# Designing a minibinder against YedF

The target is the putative selenium metabolism protein YedF from Coriobacteriia.

Target sequence: MSTCGCSHHNEAAQTADCNYVLFLSKDHLGEGAEELGKTLIAMALHTIAESGELPRYVLLMNSGVKLVAGSENEEAARWLQVMADNGTPVLSCGTCLNYYELGEALHVGEKSTMPAIMEHLRHADKVITL

Starting binder sequence: PSAAEIEQVRQEAIALLEDMIQSFIAQGAPEKDIQEIREALEKIKNKNLSPREMYEALADLIVNQSIIERATREQRRRMNKDLRILREMIAQ

Structure prediction before any mutation:
């Protein structure tokens, strides 16, 4: 695993603590057809949740907070909840939640701040941005 | 939520925070981090603390980079579970 500090390839993959951070700055994967991008980001999160190589943190900003707040993508929220249930902190930008008026509709994880999120990014060995 | 359900999550949070304090001491973690966990523990031991207040005490720890980086994945899993239970109680 050249991109993960985890050496638990032969163990129950759901418990591995890999040293990468998942940064979700949008509610869709890539730039193109929006409905396709929303489907693809849910598929990517599903793949990660089932991989046994879970991120150390999930960090959400901008429209990415819609993946854990409100009701626009319940499938994505489900897979992020699976990661949280397995020990991955899921942290959303409070300013972004307030902009979308979703501060009271957060379903997965906790609110955080720009300084805290940037610190996690600076300390990460690897950042996967979707 | 019933008083029994609230007391159950309180006792789980107490056990978690006591385990974290011992783990952090063994790691040689900064005294400031250990003290922050102790303060959260003292708040949660107060039986008058509401589910929202317990949630806030635990959430302050999980968003603290220095503390959560030193927690084990199992400690983070327990903390996330307690936070989810408390969020559900608050939503009622």
């Amino acid at each position: 695993m050249s991109t993960c500090g985890c050496s638990h390839h032969n163990e129950a993959a759901q418990t591995a603590d890999c040293n990468y951070v998942l940064f979700l700055s949008k509610d869709h994967l890539g730039e193109g057809a929006e409905e396709l991008g929303k489907t693809l980001i849910a598929m990517a999160l599903h793949t990660i949740a089932e991989s046994g190589e879970l991120p150390r943190y999930v960090l959400l900003m901008n429209s990415g907070v819609k993946l854990v707040a409100g009701s626009e993508n319940e499938e994505a929220a489900r897979w992020l909840q699976v990661m949280a249930d397995n020990g991955t902190p899921v942290l959303s930008c409070g300013t972004c939640l307030n902009y979308y008026e979703l501060g009271e509709a957060l379903h997965v994880g906790e609110k955080s701040t720009m300084p805290a999120i940037m610190e996690h990014l600076r300390h990460a060995d690897k950042v996967i941005t979707l | 939520p019933s008083a029994a359900e609230i007391e159950q999550v309180r006792q789980e949070a107490i056990a978690l925070l006591e385990d974290m304090i011992q783990s952090f001491i063994a790691q040689g973690a900064p005294e400031k981090d250990i003290q922050e966990i102790r303060e959260a523990l003292e708040k949660i031991k107060n039986k008058n603390l509401s589910p929202r207040e317990m949630y806030e005490a635990l959430a302050d720890l999980i968003v603290n980079q220095s503390i959560i980086e030193r927690a084990t994945r199992e400690q983070r899993r327990r903390m996330n579970k307690d936070l989810r239970i408390l969020r559900e109680m608050i939503a009622q």

All structures and binding outcomes here are computed predictions, not measurements.

1. The Tyr55Asn/Ile62Lys variant is predicted to bind far more weakly than the starting design. In the original binder's third helix, Tyr55 hydrogen-bonds to target Glu110, while Ile62 rests against target Pro89 and Glu110. The variant cannot be placed reliably, so its contacts are unknown. Shortening one side chain and charging the other may remove useful packing. The starting design stays.

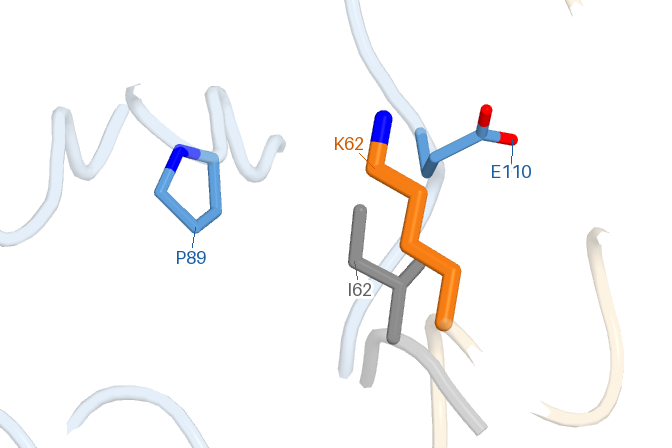
Ile62Lys is shown beside target Pro89 and Glu110, with the old side chain in gray, the new one in orange and target residues in blue. The close-ups each come from a single predicted structure, whose polar contacts are dashed; only those that persist from model to model count as bonds in the text.

2. The predicted outcome of Gln65Glu/Arg73Lys is a loss of binding. In the binder's fourth helix, Glu65 hydrogen-bonds to target His120 and His123 but brings a negative charge near target Glu119. In the fifth helix, Arg73 forms a salt bridge with target Asp17 and hydrogen bonds to Pro55, Asn86 and Thr88, whereas lysine, lacking the branched guanidinium group, only grazes Asn86 and Gly87. Either replacement could be responsible, and neither is kept.

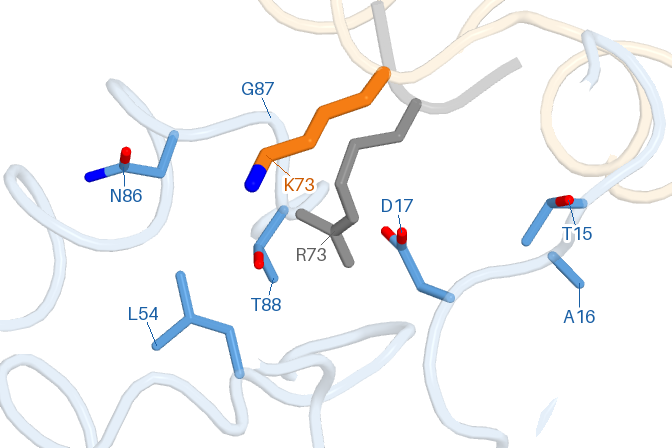
Arg73Lys is shown with target residues including Asp17, Asn86, Gly87 and Thr88.

3. The model suggests that Ile62Arg/Asn80Thr leaves affinity much lower than before. Arg62 gains a salt bridge to target Glu110 but gives up the nonpolar contact with Pro89. Asn80, in the binder's fifth helix, hydrogen-bonds to the backbone of target Ala84 and Thr88, and the shorter threonine reaches only Ala84. The new charge pair apparently cannot offset these losses, and both replacements are dropped.

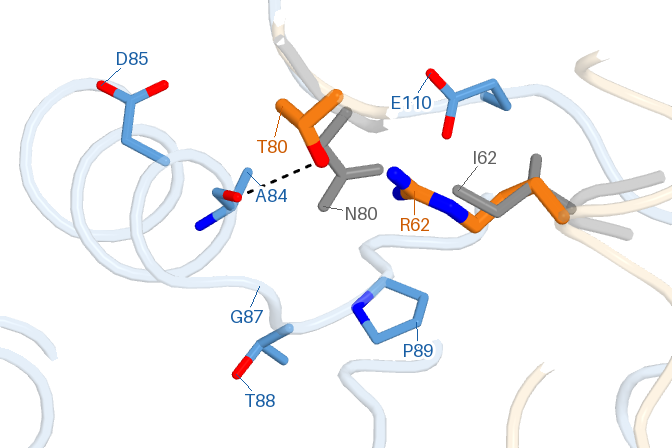
Asn80Thr and Ile62Arg are shown with target residues including Ala84, Thr88, Pro89 and Glu110.

4. Under Ile68Ala, predicted affinity goes up. This position in the binder's fourth helix touches Tyr57, on a target strand, both before and after. Binder Arg76 also no longer lies close to the like-charged target Arg56. The contacts do not fully explain the gain, but a methyl group may let the helix settle more comfortably against the tyrosine. This becomes the best design so far.

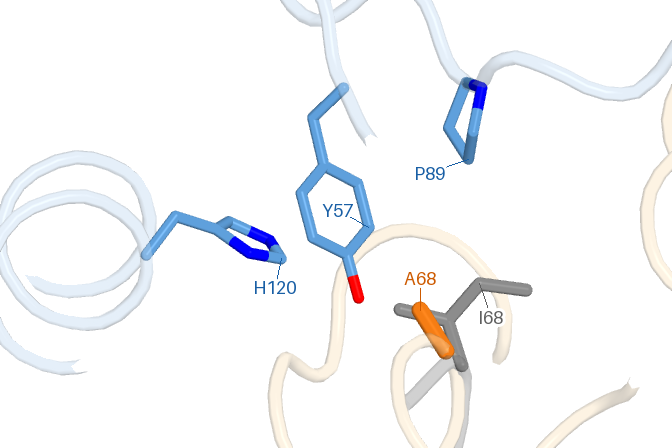
Ile68Ala is shown with target Tyr57, Pro89 and His120.

5. Compared with the best design so far, the Asp60Glu/Glu69Asp variant is predicted to bind better. Binder position 60 makes no lasting target contact in either form. Glu69, in the fourth helix, has only a backbone hydrogen bond to target Tyr57. Asp69 keeps it and adds further hydrogen bonding to Tyr57, along with a backbone hydrogen bond and a salt bridge to target Arg56. The shorter acid is the likelier source of the gain, though it is not tested alone. Both replacements are carried forward.

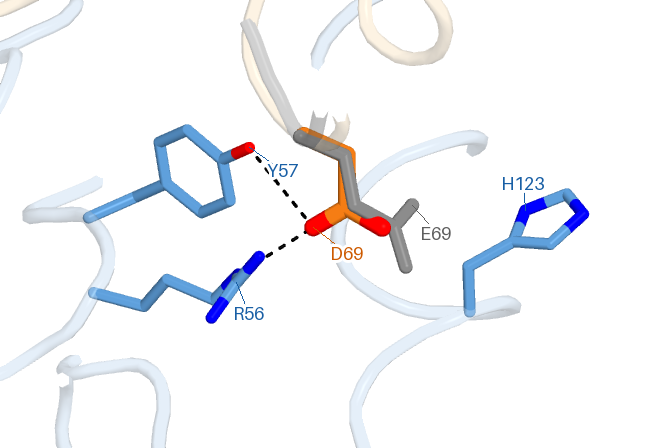
Glu69Asp is shown with target Arg56, Tyr57 and His123.

6. Ala3Glu/Ile62Tyr brings a predicted loss of binding. Binder position 3, in the first helix, stays clear of the interface. Tyr62 retains isoleucine's contact with target Pro89 and extends to Leu91 and Glu110, while binder Arg77 loses touch with target Gly87. The ring may be too bulky to sit here without disturbing the fit elsewhere. Neither replacement is kept.

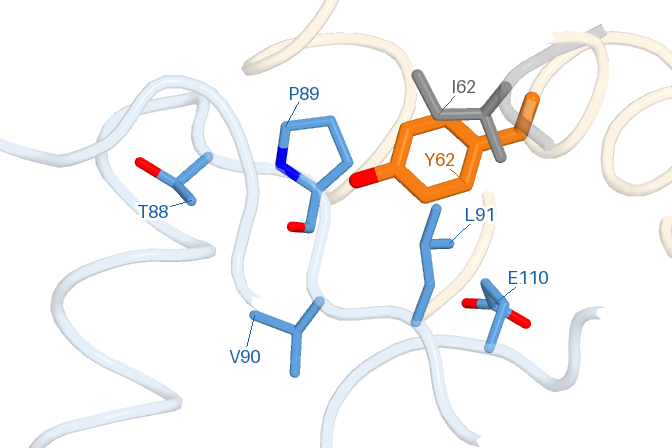
Ile62Tyr is shown with target residues including Pro89, Leu91 and Glu110.

7. The model puts affinity far lower with Asn80Asp/Leu83Gln, and finds no dependable bound arrangement. Binder Asn80 can donate hydrogen bonds to the target backbone at Ala84 and Thr88, which a charged aspartate cannot do. Glutamine also makes binder position 83 polar where leucine lies against target Glu110. Either change might unsettle the fifth helix, and the pair is discarded.

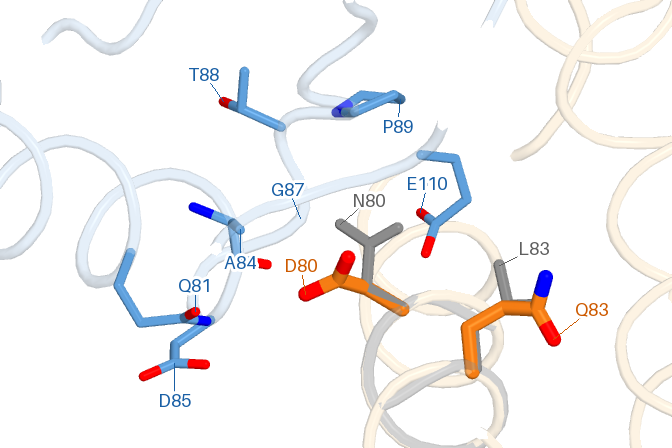
Asn80Asp and Leu83Gln, laid onto the earlier design's pose, are shown with target residues including Ala84, Thr88 and Glu110.

8. Under Tyr55Arg/Gln65Pro, computed affinity rises. Arg55 exchanges tyrosine's hydrogen bond and packing with target Glu110 for a salt bridge. Pro65 keeps contact with Glu119 and His120 on a target helix and touches Ala116 instead of His123. Meanwhile, binder Val63 shifts from target Ser112 to Glu110, and binder Arg87 trades its Glu110 salt bridge for a hydrogen bond to the His107 backbone. Charge pairing and the compact, rigid proline may both help, but their shares cannot be separated. Both enter the best design so far.

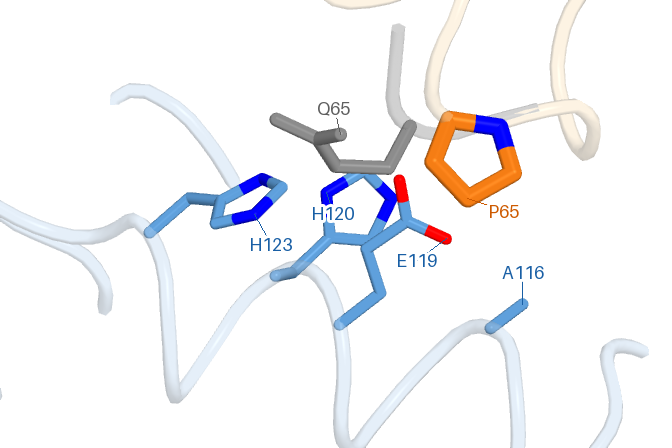
Gln65Pro is shown with target Ala116, Glu119, His120 and His123.

9. The Val63Leu/Arg77Tyr variant is predicted to bind much worse than the best design so far. Leu63, in the binder's third helix, spreads beyond target Glu110 to Lys111 and Ser112. In the fifth helix, Arg77 lies along target Asn86 and Gly87, whereas tyrosine sits against Asp85 and Asn86. Extra bulk at either site may spoil the fit despite the wider contact. The variant is set aside.

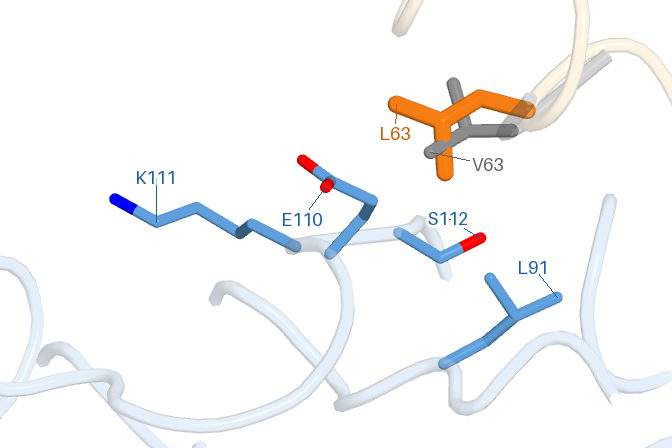
Val63Leu is shown with target Leu91, Glu110, Lys111 and Ser112.

10. The modelled outcome of Ala68Phe is a large loss of binding. The ring touches target Tyr57 and Pro89, but the backbone hydrogen bond from binder position 68 to Tyr57 disappears. Binder Ile62 loses target Pro89, and binder Asp69 loses its salt bridge to target Arg56. Together with round 4, this suggests a tight space in which a large side chain displaces its neighbors. Alanine stays.

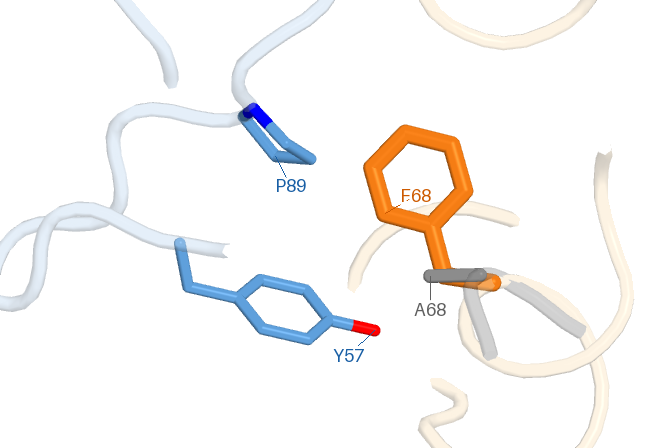
Ala68Phe is shown with target Tyr57 and Pro89.

11. The model suggests that Arg77His/Asn80Ser leaves affinity far below its previous level. His77 hydrogen-bonds to the backbone of target Asp85 but no longer lies against Asn86 and Gly87. Ser80, like threonine earlier, holds the backbone of target Ala84 and misses Thr88. Both changes plausibly loosen the grip on this helix end and its adjoining loop, and neither is kept.

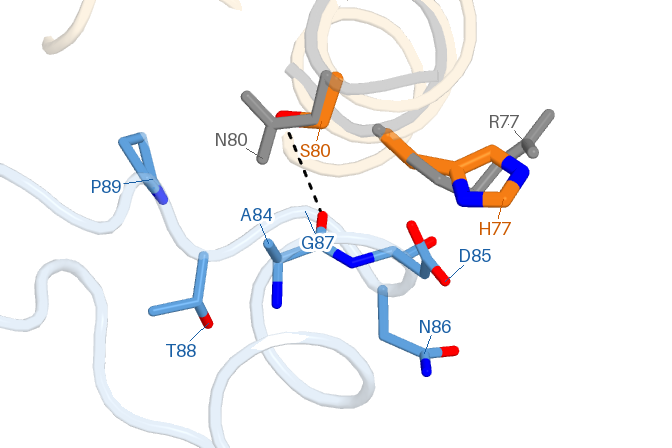
Arg77His and Asn80Ser are shown with target residues 84 to 89, including Ala84, Asp85 and Thr88.

12. With Asp69Ala/Arg77His, predicted affinity falls sharply. Ala69 keeps the backbone hydrogen bonds to target Arg56 and Tyr57 but has no carboxylate for the side-chain interactions. His77 again turns to target Asp85, and binder Arg73 loses its contacts with target Pro55, Gly87 and Thr88. Because histidine also features in round 11, the loss cannot be assigned to alanine alone. Both are dropped.

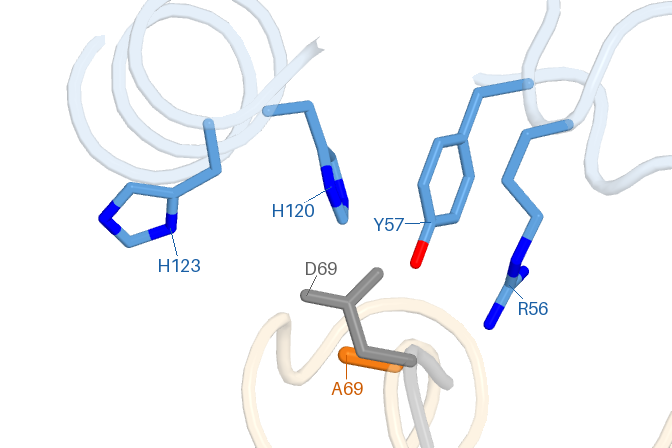
Asp69Ala is shown with target Arg56, Tyr57, His120 and His123.

13. Set against the best design so far, the Arg77Phe variant is predicted to bind far worse. Like tyrosine, phenylalanine touches target Asp85 and Asn86 and leaves Gly87. This lone replacement shows that a ring at binder position 77 can suffice for a large predicted loss, perhaps because it cannot follow the target loop as a flexible chain does. Arginine stays.

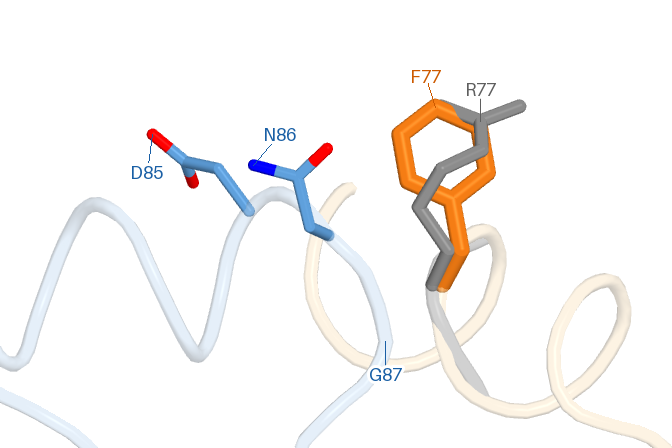
Arg77Phe is shown with target Asp85, Asn86 and Gly87.

14. The computed result of Arg55Lys/Arg73Tyr is weaker binding. Lys55 preserves the salt bridge to target Glu110. Tyr73 hydrogen-bonds to target Thr15 and the Asn86 backbone but lacks arginine's links to Pro55, Gly87 and Thr88, and binder Asp69 loses its salt bridge to target Arg56. Position 73 is the likelier cause, although the pairing leaves this unproven. Neither replacement is kept.

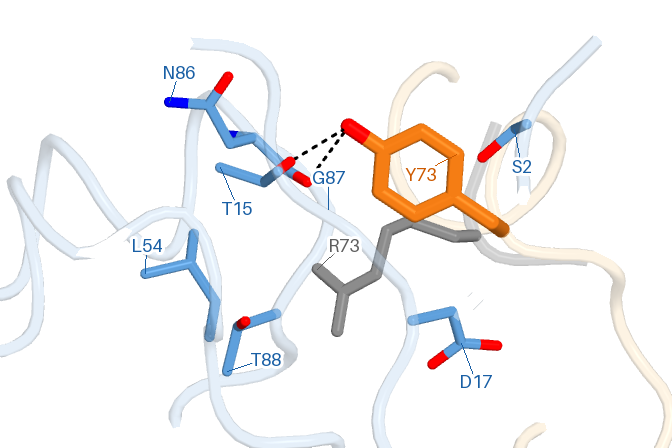
Arg73Tyr is shown with target residues including Thr15, Asn86, Gly87 and Thr88.

15. The model indicates that Ala68Lys/Arg87Asp leaves affinity much lower, with a placement too uncertain to give contacts. Lysine puts a long, charged chain where alanine fits against target Tyr57. Aspartate removes the fifth-helix arginine that hydrogen-bonds to the backbone of target Leu106, His107 and Gly109. Crowding and lost hydrogen bonds are both plausible causes, and the variant is discarded.

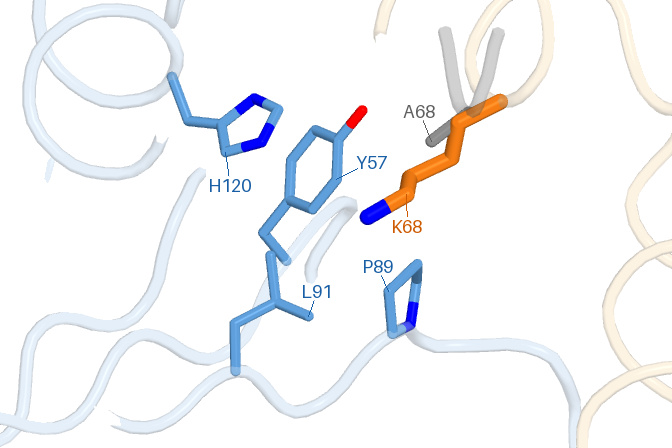
Ala68Lys is shown with target Tyr57, Pro89, Leu91 and His120.

16. Under Arg77Met, predicted affinity holds about steady. Methionine lies along target Asn86 and Gly87 as arginine does, suggesting that a long, flexible shape matters more here than charge. Binder Asp69 loses its salt bridge to target Arg56 and binder Arg73 loses some loop contacts, so these may not each be essential. With no clear gain, arginine is retained.

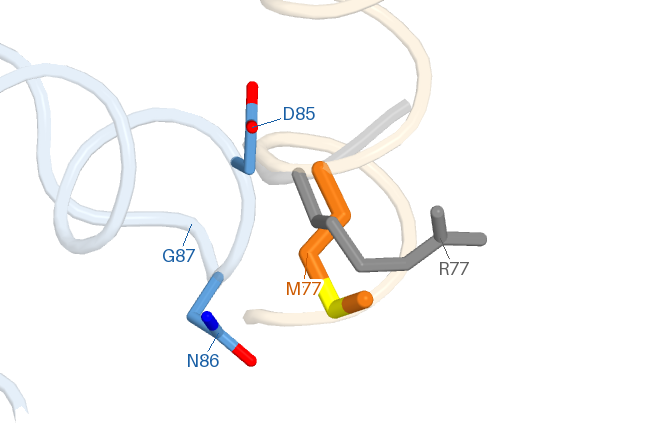
Arg77Met is shown with target Asp85, Asn86 and Gly87.

17. The Pro65Arg/Arg73Thr variant is predicted to bind worse than the best design so far. Arg65 forms a salt bridge with target Glu119 and reaches His123, but leaves Ala116. The short Thr73 only brushes target Asn86 and Gly87, forfeiting arginine's hydrogen bonds. The added charge pair apparently does not compensate, and both replacements are dropped.

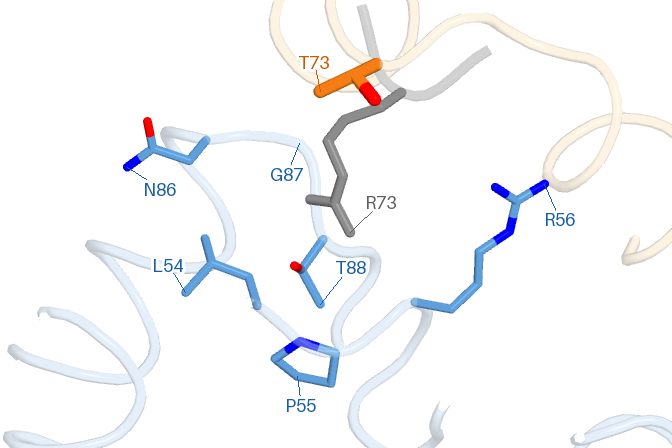
Arg73Thr is shown with target residues including Pro55, Asn86, Gly87 and Thr88.

18. The predicted outcome of Arg77Lys/Arg87Asp is a steep loss of binding. Lys77 touches target Asn86 but not Gly87. Asp87 makes no lasting target contact, as expected of a short acid replacing a donor to backbone carbonyls. Binder Asn80 also loses target Thr88, and binder Leu83 loses target Glu110, suggesting a wider loosening of the fifth helix. Neither replacement is kept.

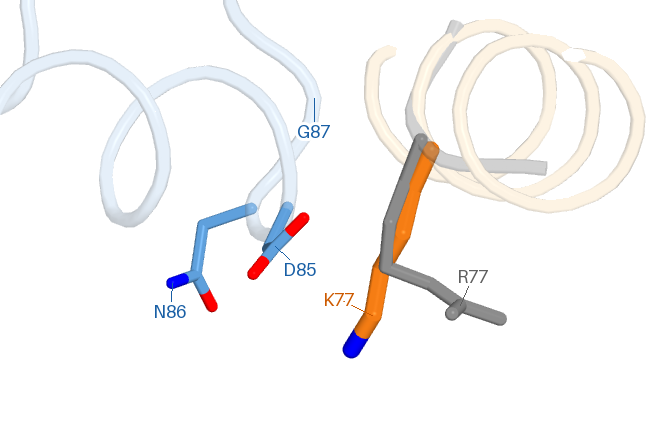
Arg77Lys is shown with target Asp85, Asn86 and Gly87.

The best design overall comes from round 8 and carries Tyr55Arg/Asp60Glu/Gln65Pro/Ile68Ala/Glu69Asp. It is predicted to bind far better than the starting design, through a confidently modelled interface.

Final binder sequence: PSAAEIEQVRQEAIALLEDMIQSFIAQGAPEKDIQEIREALEKIKNKNLSPREMREALAELIVNPSIADRATREQRRRMNKDLRILREMIAQ

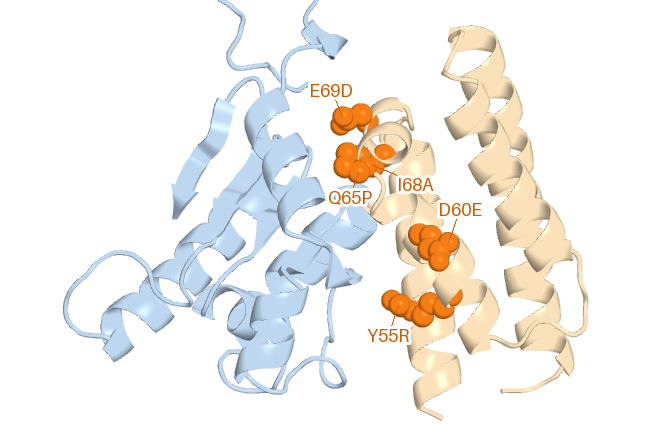
The final complex is shown with the target in pale blue, the binder in pale orange and the side chains that differ from the start as orange spheres.

The predictions favor a binder that fits closely against target Tyr57 and supplies hydrogen bonds to the target's exposed backbone. The clearest preference is for small alanine at binder position 68. Around it, the favored combination has aspartate at 69 facing target Arg56 and Tyr57, proline at 65 against the target's Ala116 helix, and compact nonpolar isoleucine at 62 on target Pro89. Target Glu110 is met by positively charged Arg55, with binder Val63 and Leu83 alongside. These latter preferences rest on paired replacements and are less certain.

On the binder's fifth helix, the predictions favor donors with enough reach: Arg73 for target Pro55, Asn86 and Thr88, Asn80 for Ala84 and Thr88, and Arg87 for the loop from Leu106 to Gly109. Binder Arg76 and Arg84 also contact the target but are untested. Binder position 77 suits a flexible chain, arginine or methionine, that covers target Asn86 and Gly87. The predictions disfavor bulk at binder position 68, rings at 77, shorter or acidic residues at 80 and 87, and new salt bridges gained at the expense of existing packing and hydrogen bonds.